# A minibinder against a nuclear transport factor 2 family protein

The target is a nuclear transport factor 2 family protein from Actinomycetota.

Target sequence: MVLCELENALSKDLEEVTRVLNLYIDGAGNGNADCLWSAFHESARWFGSMDGLDYDIDKDGFTALMVETPGNPSSAKIVDIQIAGTAATATVKEEGFWETNSFTNFFTLAFLDGRWQITCKTFAQTGGSRA

Starting binder sequence: SKEEELEVLEKADEILTEYMENGSASEEEGERLKNKIREEAIPDLMSNEYFKRLGEDLKDGIDGGRPKIAVQVAHIQAMFLIQKLRKEIEEEQQ

Predicted structure:
């Protein structure tokens, strides 16, 4: 069945992108360095703003941050994934990540070195305040 | 006391926030605020075992030539510790 074969080929990329996003969710939510290291490209960055302050954090920085200050893996919902060949975008919304904080995270991903990897997270605080 | 620890941590975090807001305004202001972190925030943080690691990591990051990343990470960590101390103080008063 040609449609089933096309759907299976498309669904494999979706499954792998979803798996990588779940490595982010587990890594950031539980402070798991191995999950974050597996999910993100070597040169990945986190850019965003929270409480009027700007962030630009490299992989070493955001891995150390999340190990020491884990979020909440139950806060996260994948709300969008778009795949175009070897490139993808995704959106993960977090409600109650650090108790009262809400974030919207936009991801870019690429298929590199035989696997999907997150290349950037761009985030905004969409609810709550830290103090 | 926990109230004294909270005050020290909040003062250090005010300096970190000032760097994040103003440290790129000029080369002179960036150096002034880095020195303020070295001379005030880091010693205060390292004087207490509860935040000593935070102070050490911040110092290492600044001395290693990555002050912007180090300060951003330290600020978020400080906010977590501030929240935790506030909870503990509230629980002791109940």
């Amino acid at each position: 069945m040609v449609l089933c074969e096309l759907e299976n080929a498309l669904s494999k990329d979706l499954e792998e992108v979803t798996r990588v996003l779940n490595l982010y969710i587990d890594g950031a939510g539980n402070g798991n360095a191995d999950c974050l290291w597996s999910a993100f490209h070597e040169s990945a960055r986190w850019f965003g703003s929270m409480d009027g302050l700007d962030y630009d954090i490299d992989k070493d920085g955001f891995t150390a941050l999340m190990v020491e200050t884990p979020g909440n893996p139950s806060s996260a919902k994948i709300v969008d994934i778009q795949i175009a060949g070897t490139a993808a975008t995704a959106t993960v919304k977090e409600e109650g990540f650090w108790e009262t904080n809400s974030f919207t995270n936009f991801f870019t991903l690429a298929f590199l070195d035989g696997r999907w990897q997150i290349t950037c997270k761009t985030f905004a605080q969409t609810g709550g305040s830290r103090a | 006391s926990k109230e004294e620890e909270l005050e020290v941590l909040e003062k250090a975090d005010e300096i970190l926030t000032e760097y994040m807001e103003n440290g790129s305004a000029s080369e002179e202001e960036g150096e002034r605020l880095k020195n303020k972190i070295r001379e005030e925030a880091i010693p205060d943080l390292m004087s207490n075992e509860y935040f000593k690691r935070l102070g050490e990591d911040l110092k290492d990051g600044i001395d290693g030539g990555r002050p912007k990343i180090a300060v951003q990470v330290a600020h978020i960590q400080a906010m977590f510790l501030i929240q935790k101390l506030r909870k503990e103080i509230e629980e002791e008063q109940q």

All structures and binding outcomes here are computed predictions, with no measurements behind them.

## Helices 1 and 4 against the target's nonpolar side chains

The first variant carries p.Glu21Phe in helix 1 of the binder, where the glutamate rests against target Leu53. The predicted effect on binding is neutral, and the starting sequence remains the best design so far. Phe21 meets the same leucine, while binder Thr17 loses touch with it and binder Gln77 leaves target Thr69. A more hydrophobic partner for that leucine apparently brings no net advantage.

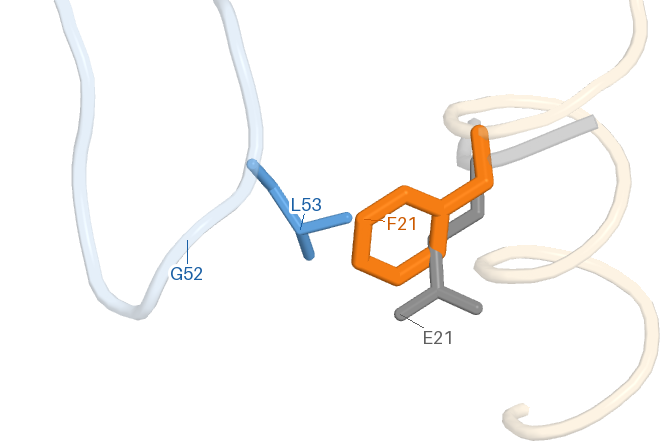
The p.Glu21Phe site with target Gly52 and Leu53, showing the old side chain in gray, the new one in orange and target residues in blue. Here and below, any dashes link polar atoms that lie close in one sampled model; the description keeps to bonds found in a majority of the models.

In binder helix 4, p.Ile76Leu replaces an isoleucine nestled among target Met50, Tyr55, Leu65 and Trp98. This substitution is expected to lower affinity sharply. The binder can no longer be placed on the target with confidence, so no new contacts can be assigned. Leucine matches isoleucine in size but branches farther from the backbone, which suggests that this hydrophobic cluster is selective about shape.

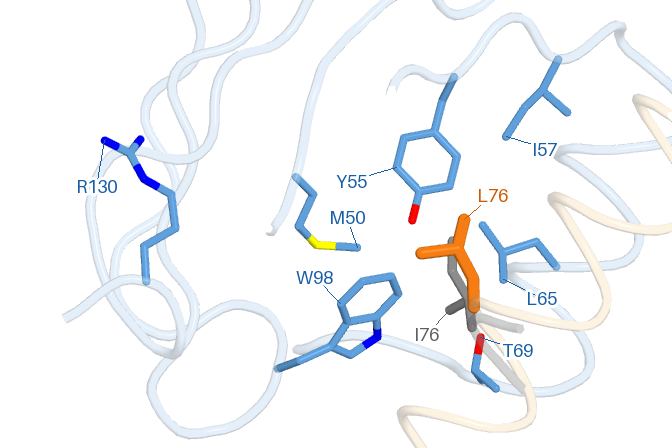
The p.Ile76Leu site among target residues including Met50, Tyr55, Leu65 and Trp98.

## Helix 4 near the target's Trp98 and Glu99

Farther along helix 4, p.Gln83Tyr replaces a glutamine that has no steady contact with the target. The variant's predicted binding outperforms the best design so far, and the substitution is carried forward. Tyr83 lies against target Glu99 and Thr100, although binder Gln77 slips away from target Glu68 and Thr69. The broad, rigid ring probably helps by covering surface that the glutamine leaves unused.

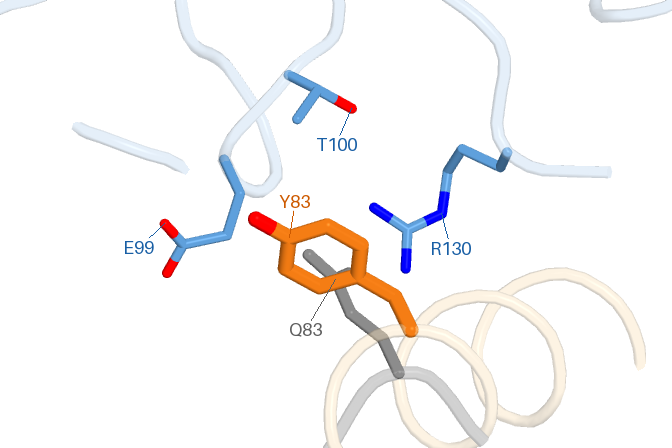
The p.Gln83Tyr site with target Glu99, Thr100 and Arg130.

One helical turn back, p.Phe80Tyr adds a hydroxyl to a ring that touches target Thr69 and Trp98. The computed outcome is a gain in binding, and Tyr80 joins Tyr83 in the best design so far. The ring keeps both partners and now forms a hydrogen bond to target Glu99. A carboxylate is a good acceptor for a phenolic hydroxyl, so this bond is the likely source of the gain.

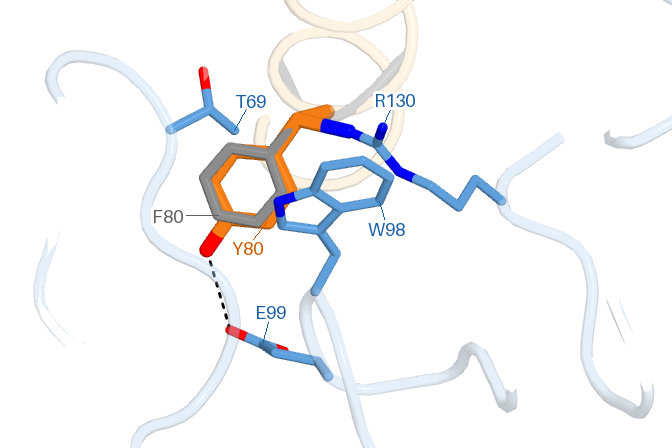
The p.Phe80Tyr site with target Thr69, Trp98, Glu99 and Arg130.

Next door, p.Met79Asn puts a short amide in place of a methionine that leans on target Arg130. In the model, engagement with the target likely remains steady, and Met79 is retained. Asn79 still reaches the arginine, suggesting that this contact does not require a long hydrophobic side chain.

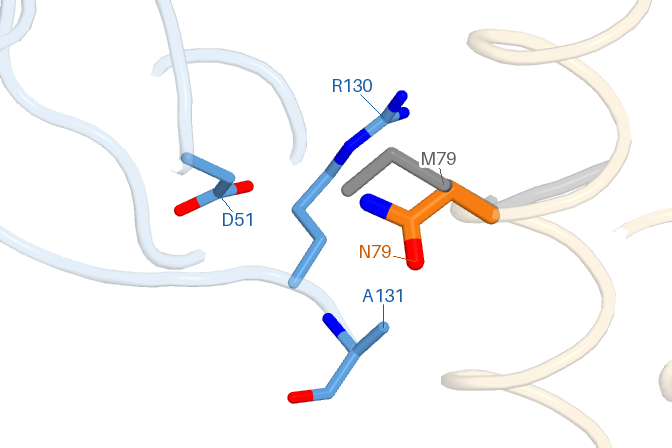
The p.Met79Asn site with target Asp51, Arg130 and Ala131.

The substitution p.Tyr80Met exchanges the ring that touches target Thr69 and Trp98 and bonds to Glu99 for a flexible thioether. Its predicted effect on binding is negative. Met80 touches all these partners but makes no hydrogen bond. Target Glu99 also loses a hydrogen bond from binder Tyr83 and a salt bridge from binder Lys87. Elsewhere, binder Gln72 leaves target Ile57, and binder Asp57 nears the like-charged target Glu68. The loss of polar partners around Glu99 plausibly contributes to the decline.

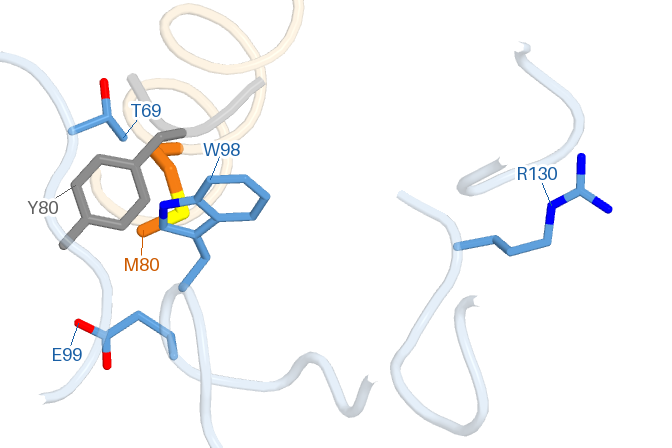
The p.Tyr80Met site with target Thr69, Trp98, Glu99 and Arg130.

With p.Leu81Ile, the branching changes at a helix 4 residue that makes no steady target contact. This is expected to leave affinity intact, and Leu81 stays. Ile81 finds no lasting partner on the target either, so the exchange probably passes unnoticed at the interface.

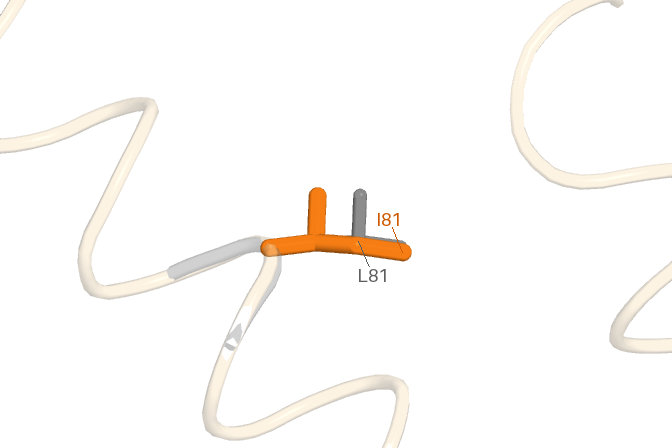
The p.Leu81Ile site, with no target residue near enough to be drawn.

## The start of helix 4 and the preceding loop

In the binder loop before helix 4, p.Arg66Tyr replaces an arginine that forms a salt bridge with target Asp58. The variant's modelled binding underperforms the best design so far. The binder adopts a different pose, in which Tyr66 only grazes target Ala131. A neutral ring cannot reproduce the charge pair, which may help to orient the binder.

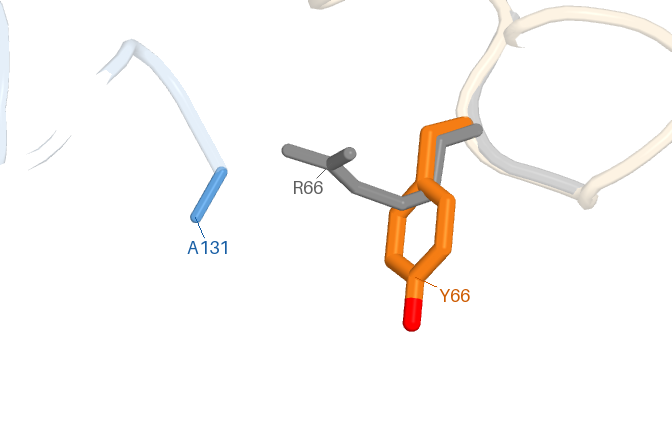
The p.Arg66Tyr site near target Ala131, with the old binder laid onto the new pose.

The substitution p.Gln72Trp alters a helix 4 glutamine that lies against target Tyr55 and Ile57 and hydrogen-bonds to the backbone of target Asp56. The predicted outcome is a large loss of binding. The binder docks differently, with Trp72 against target Thr69 and Trp98. The bulky indole presumably cannot fit along the target strand and bond to it as the slender amide does.

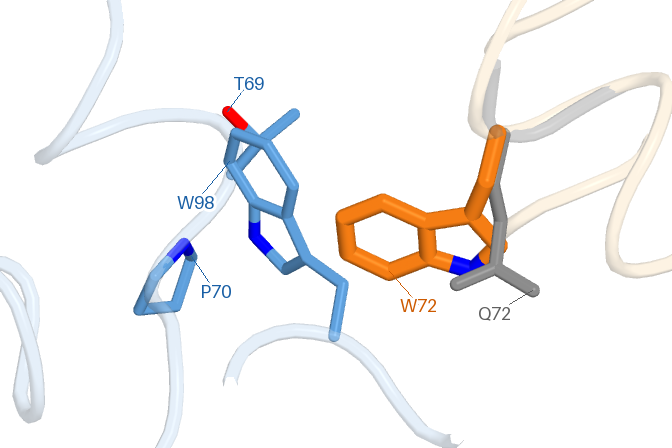
The p.Gln72Trp site with target Thr69, Pro70 and Trp98, the old binder superimposed on the new pose.

Beside it, p.Val73Phe enlarges a valine that meets Gly61 and Leu65 on a target helix. The prediction is that engagement likely fades severely. The pose changes, taking Phe73 to target Trp98, Asn101 and Arg130. Glycine lets a neighbouring helix approach closely, so the original site probably has room for valine but not for a phenyl ring.

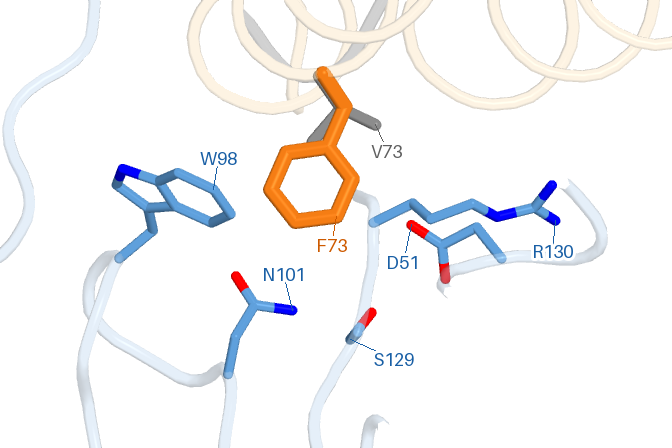
The p.Val73Phe site with target residues including Trp98, Asn101 and Arg130, the old binder laid onto the new pose.

## The flanks of the interface

Back in helix 1, p.Glu21Trp places an indole where the glutamate touches target Leu53. The computed effect on binding is strongly negative. Trp21 makes no steady target contact, and the pose shifts: binder Gln72 leaves target Ile57, while binder Tyr80 loses target Trp98 and its bond to Glu99. Since phenylalanine is tolerated here, the size or shape of tryptophan is a likelier cause than the missing charge.

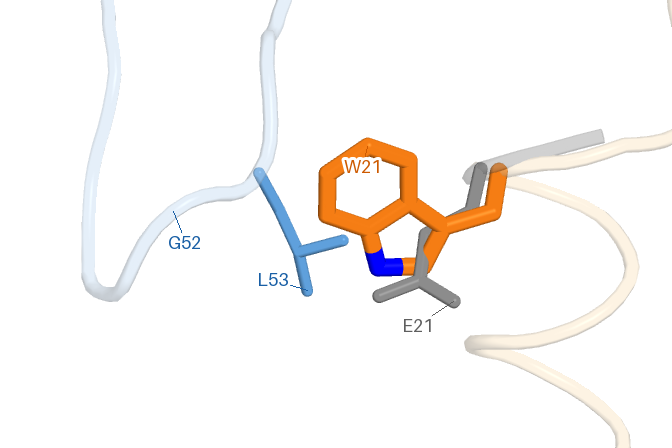
The p.Glu21Trp site with target Gly52 and Leu53.

Toward the C-terminus of helix 4, p.Arg86Tyr replaces an arginine that only brushes target Ala131. The substitution is expected to lower affinity greatly. Tyr86 has no steady target partner. Again binder Gln72 parts from target Ile57, and binder Tyr80 loses its contact with target Trp98 and its bond to Glu99. The local contacts do not explain these distant changes.

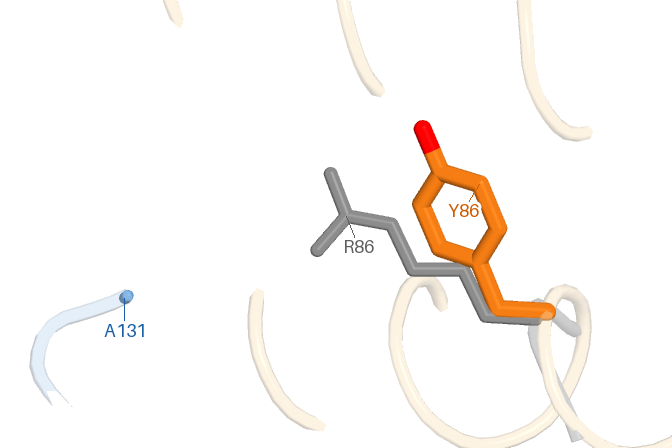
The p.Arg86Tyr site with target Ala131.

## Along the body of helix 4

The variant p.Tyr80Gln puts an amide in place of the tyrosine that rests on target Thr69 and Trp98 and bonds to Glu99. Its predicted binding falls far below that of the best design so far. Gln80 still touches the threonine and tryptophan, and binder Gln77 regains target Thr69, but the hydrogen bond from position 80 is gone. Polarity alone seems insufficient: the ring probably supplies a broad surface while holding its donor within reach of the carboxylate.

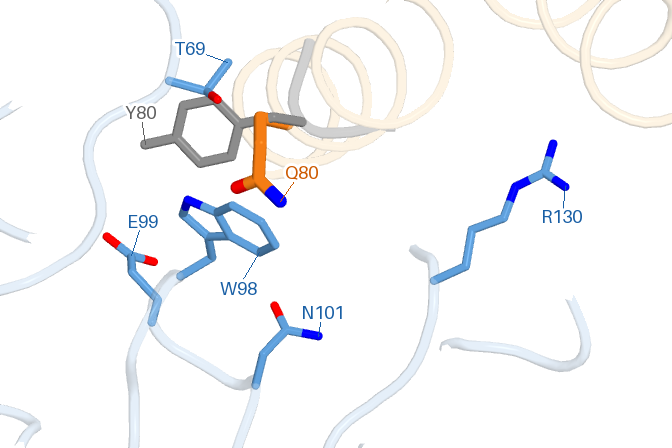
The p.Tyr80Gln site with target residues including Thr69, Trp98 and Glu99.

With p.Val73Tyr, a phenol replaces the valine facing target Gly61 and Leu65. The modelled outcome is a steep loss of binding. In a different pose, Tyr73 hydrogen-bonds to target Asn101 and the backbone of target Trp98, and lies against Asn101 and Arg130. As with phenylalanine, the ring likely does not fit the original site, and bonds made elsewhere do not appear to compensate.

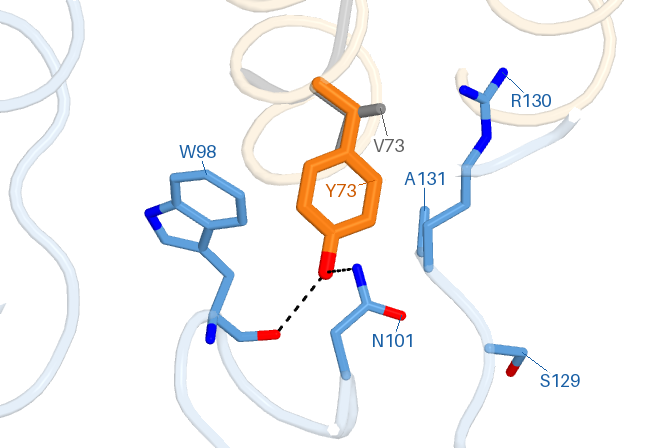
The p.Val73Tyr site with target residues including Trp98, Asn101 and Arg130, the old binder superimposed on the new pose.

The substitution p.Leu81Phe introduces a ring where leucine has no steady target partner. In the prediction, engagement likely weakens a great deal. Phe81 just skims target Glu68 and binder Gln77 picks up target Thr69, but binder Tyr80 loses its bond to target Glu99 and binder Tyr83 leaves target Thr100. Given that isoleucine is tolerated, the extra bulk may disturb how the nearby tyrosines sit.

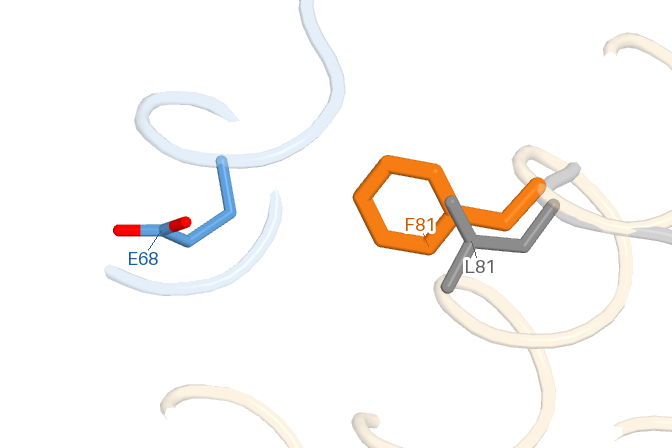
The p.Leu81Phe site with target Glu68.

A turn earlier, p.Gln77Arg replaces a glutamine now in only glancing contact with target Ala64, Leu65, Glu68 and Thr69. The predicted effect on binding is positive, and Arg77 is carried forward with both tyrosines. It lies against target Glu68 and forms a salt bridge with it. The longer, positively charged side chain apparently gains enough to outweigh any repulsion from binder Asp57, which now sits near the same glutamate.

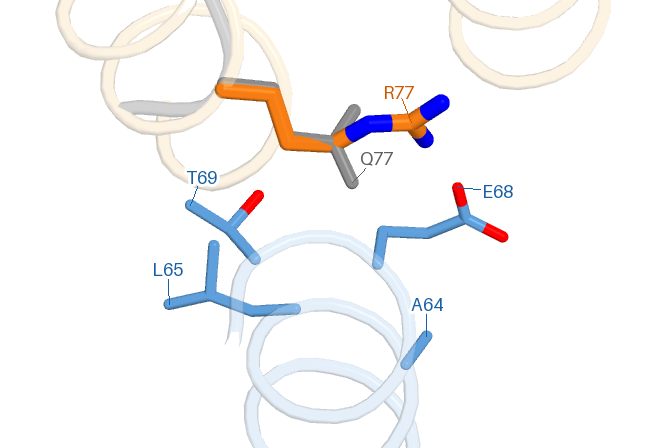
The p.Gln77Arg site with target Ala64, Leu65, Glu68 and Thr69.

The variant p.Val73Ser has a small polar residue where valine touches target Gly61 and Leu65. This is expected to lower affinity sharply. The binder takes another pose, with Ser73 hydrogen-bonded to target Asp51. Serine probably offers too little nonpolar surface for the original site. Together with the aromatic variants, this points to a need for both compactness and hydrophobicity.

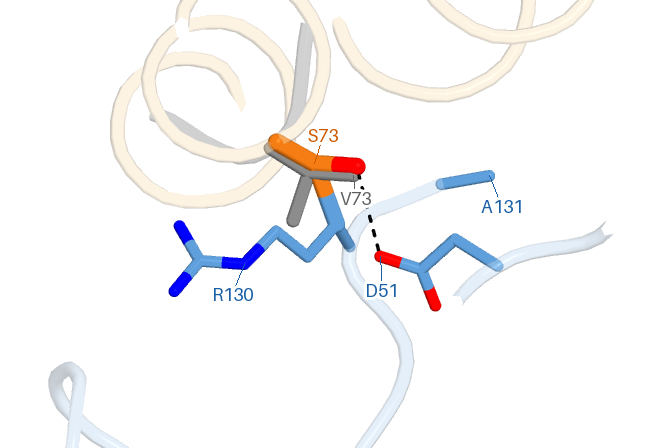
The p.Val73Ser site with target Asp51, Arg130 and Ala131, the old binder laid onto the new pose.

The substitution p.Gln72Asn shortens by one methylene the side chain that touches target Tyr55 and Ile57 and bonds to the Asp56 backbone. The variant's computed binding underperforms the best design so far by a wide margin. Asn72 keeps those contacts, but binder His75 trades its contact with target Leu53 for a hydrogen bond to target Tyr55. Binder Tyr80 loses its bond to target Glu99, and binder Asp57 moves away from target Glu68. The shorter amide may reach the strand only through small adjustments that are costly farther along the helix.

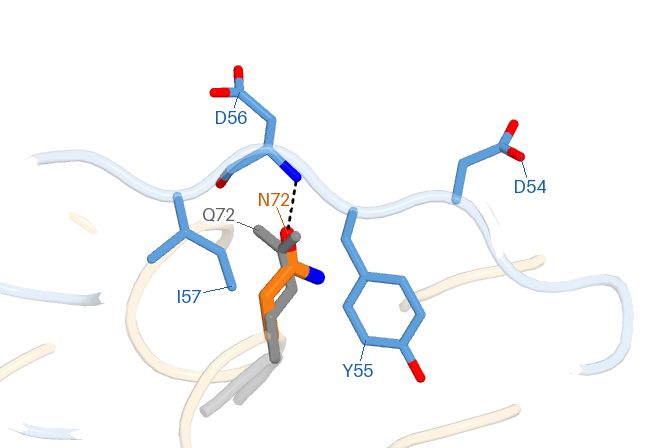
The p.Gln72Asn site with target Asp54, Tyr55, Asp56 and Ile57.

## The interface as a whole

The best design overall carries p.Gln77Arg + p.Phe80Tyr + p.Gln83Tyr. It is predicted to bind far better than the starting design, and its interface is modelled with confidence.

Final binder sequence: SKEEELEVLEKADEILTEYMENGSASEEEGERLKNKIREEAIPDLMSNEYFKRLGEDLKDGIDGGRPKIAVQVAHIRAMYLIYKLRKEIEEEQQ

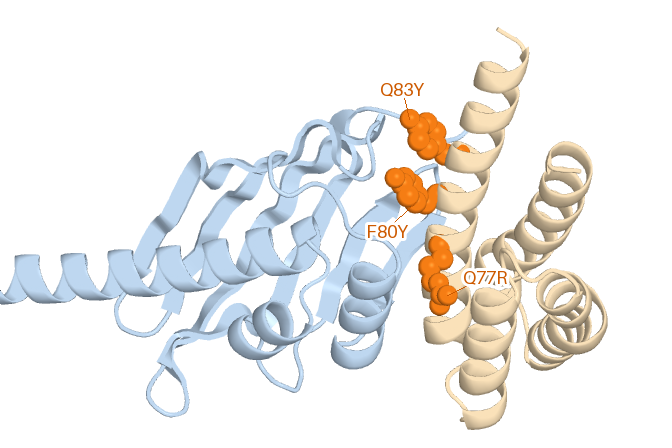
The final complex, with the target in pale blue, the binder in pale orange and the side chains of p.Gln77Arg + p.Phe80Tyr + p.Gln83Tyr as orange spheres.

The predictions favor a binder whose helix 4 carries the interface through a closely fitted core. Ile76 suits the cluster of target Met50, Tyr55, Leu65 and Trp98. A compact, nonpolar Val73 suits target Gly61 and Leu65, and Gln72 offers an amide of suitable length to the backbone of target Asp56.

Around that core, they favor partners for the target's acidic residues: binder Arg66 for target Asp58, binder Arg77 for target Glu68, and binder Tyr80, Tyr83 and Lys87 for target Glu99. In the final model, each tyrosine combines ring packing with a hydrogen bond, and Arg53 of binder helix 3 also pairs with target Glu68. Helix 1 covers target Leu53 with Thr17, Met20 and Glu21.

The predictions allow phenylalanine at binder position 21, asparagine at 79 and isoleucine at 81, without rewarding them. They disfavor tryptophan at 21 or 72, tyrosine at 66 or 86, phenylalanine at 81, a ring or serine at 73, and methionine or glutamine at 80. In the core, even the seemingly conservative p.Ile76Leu and p.Gln72Asn carry large predicted costs, so shape and length need preserving along with chemical class.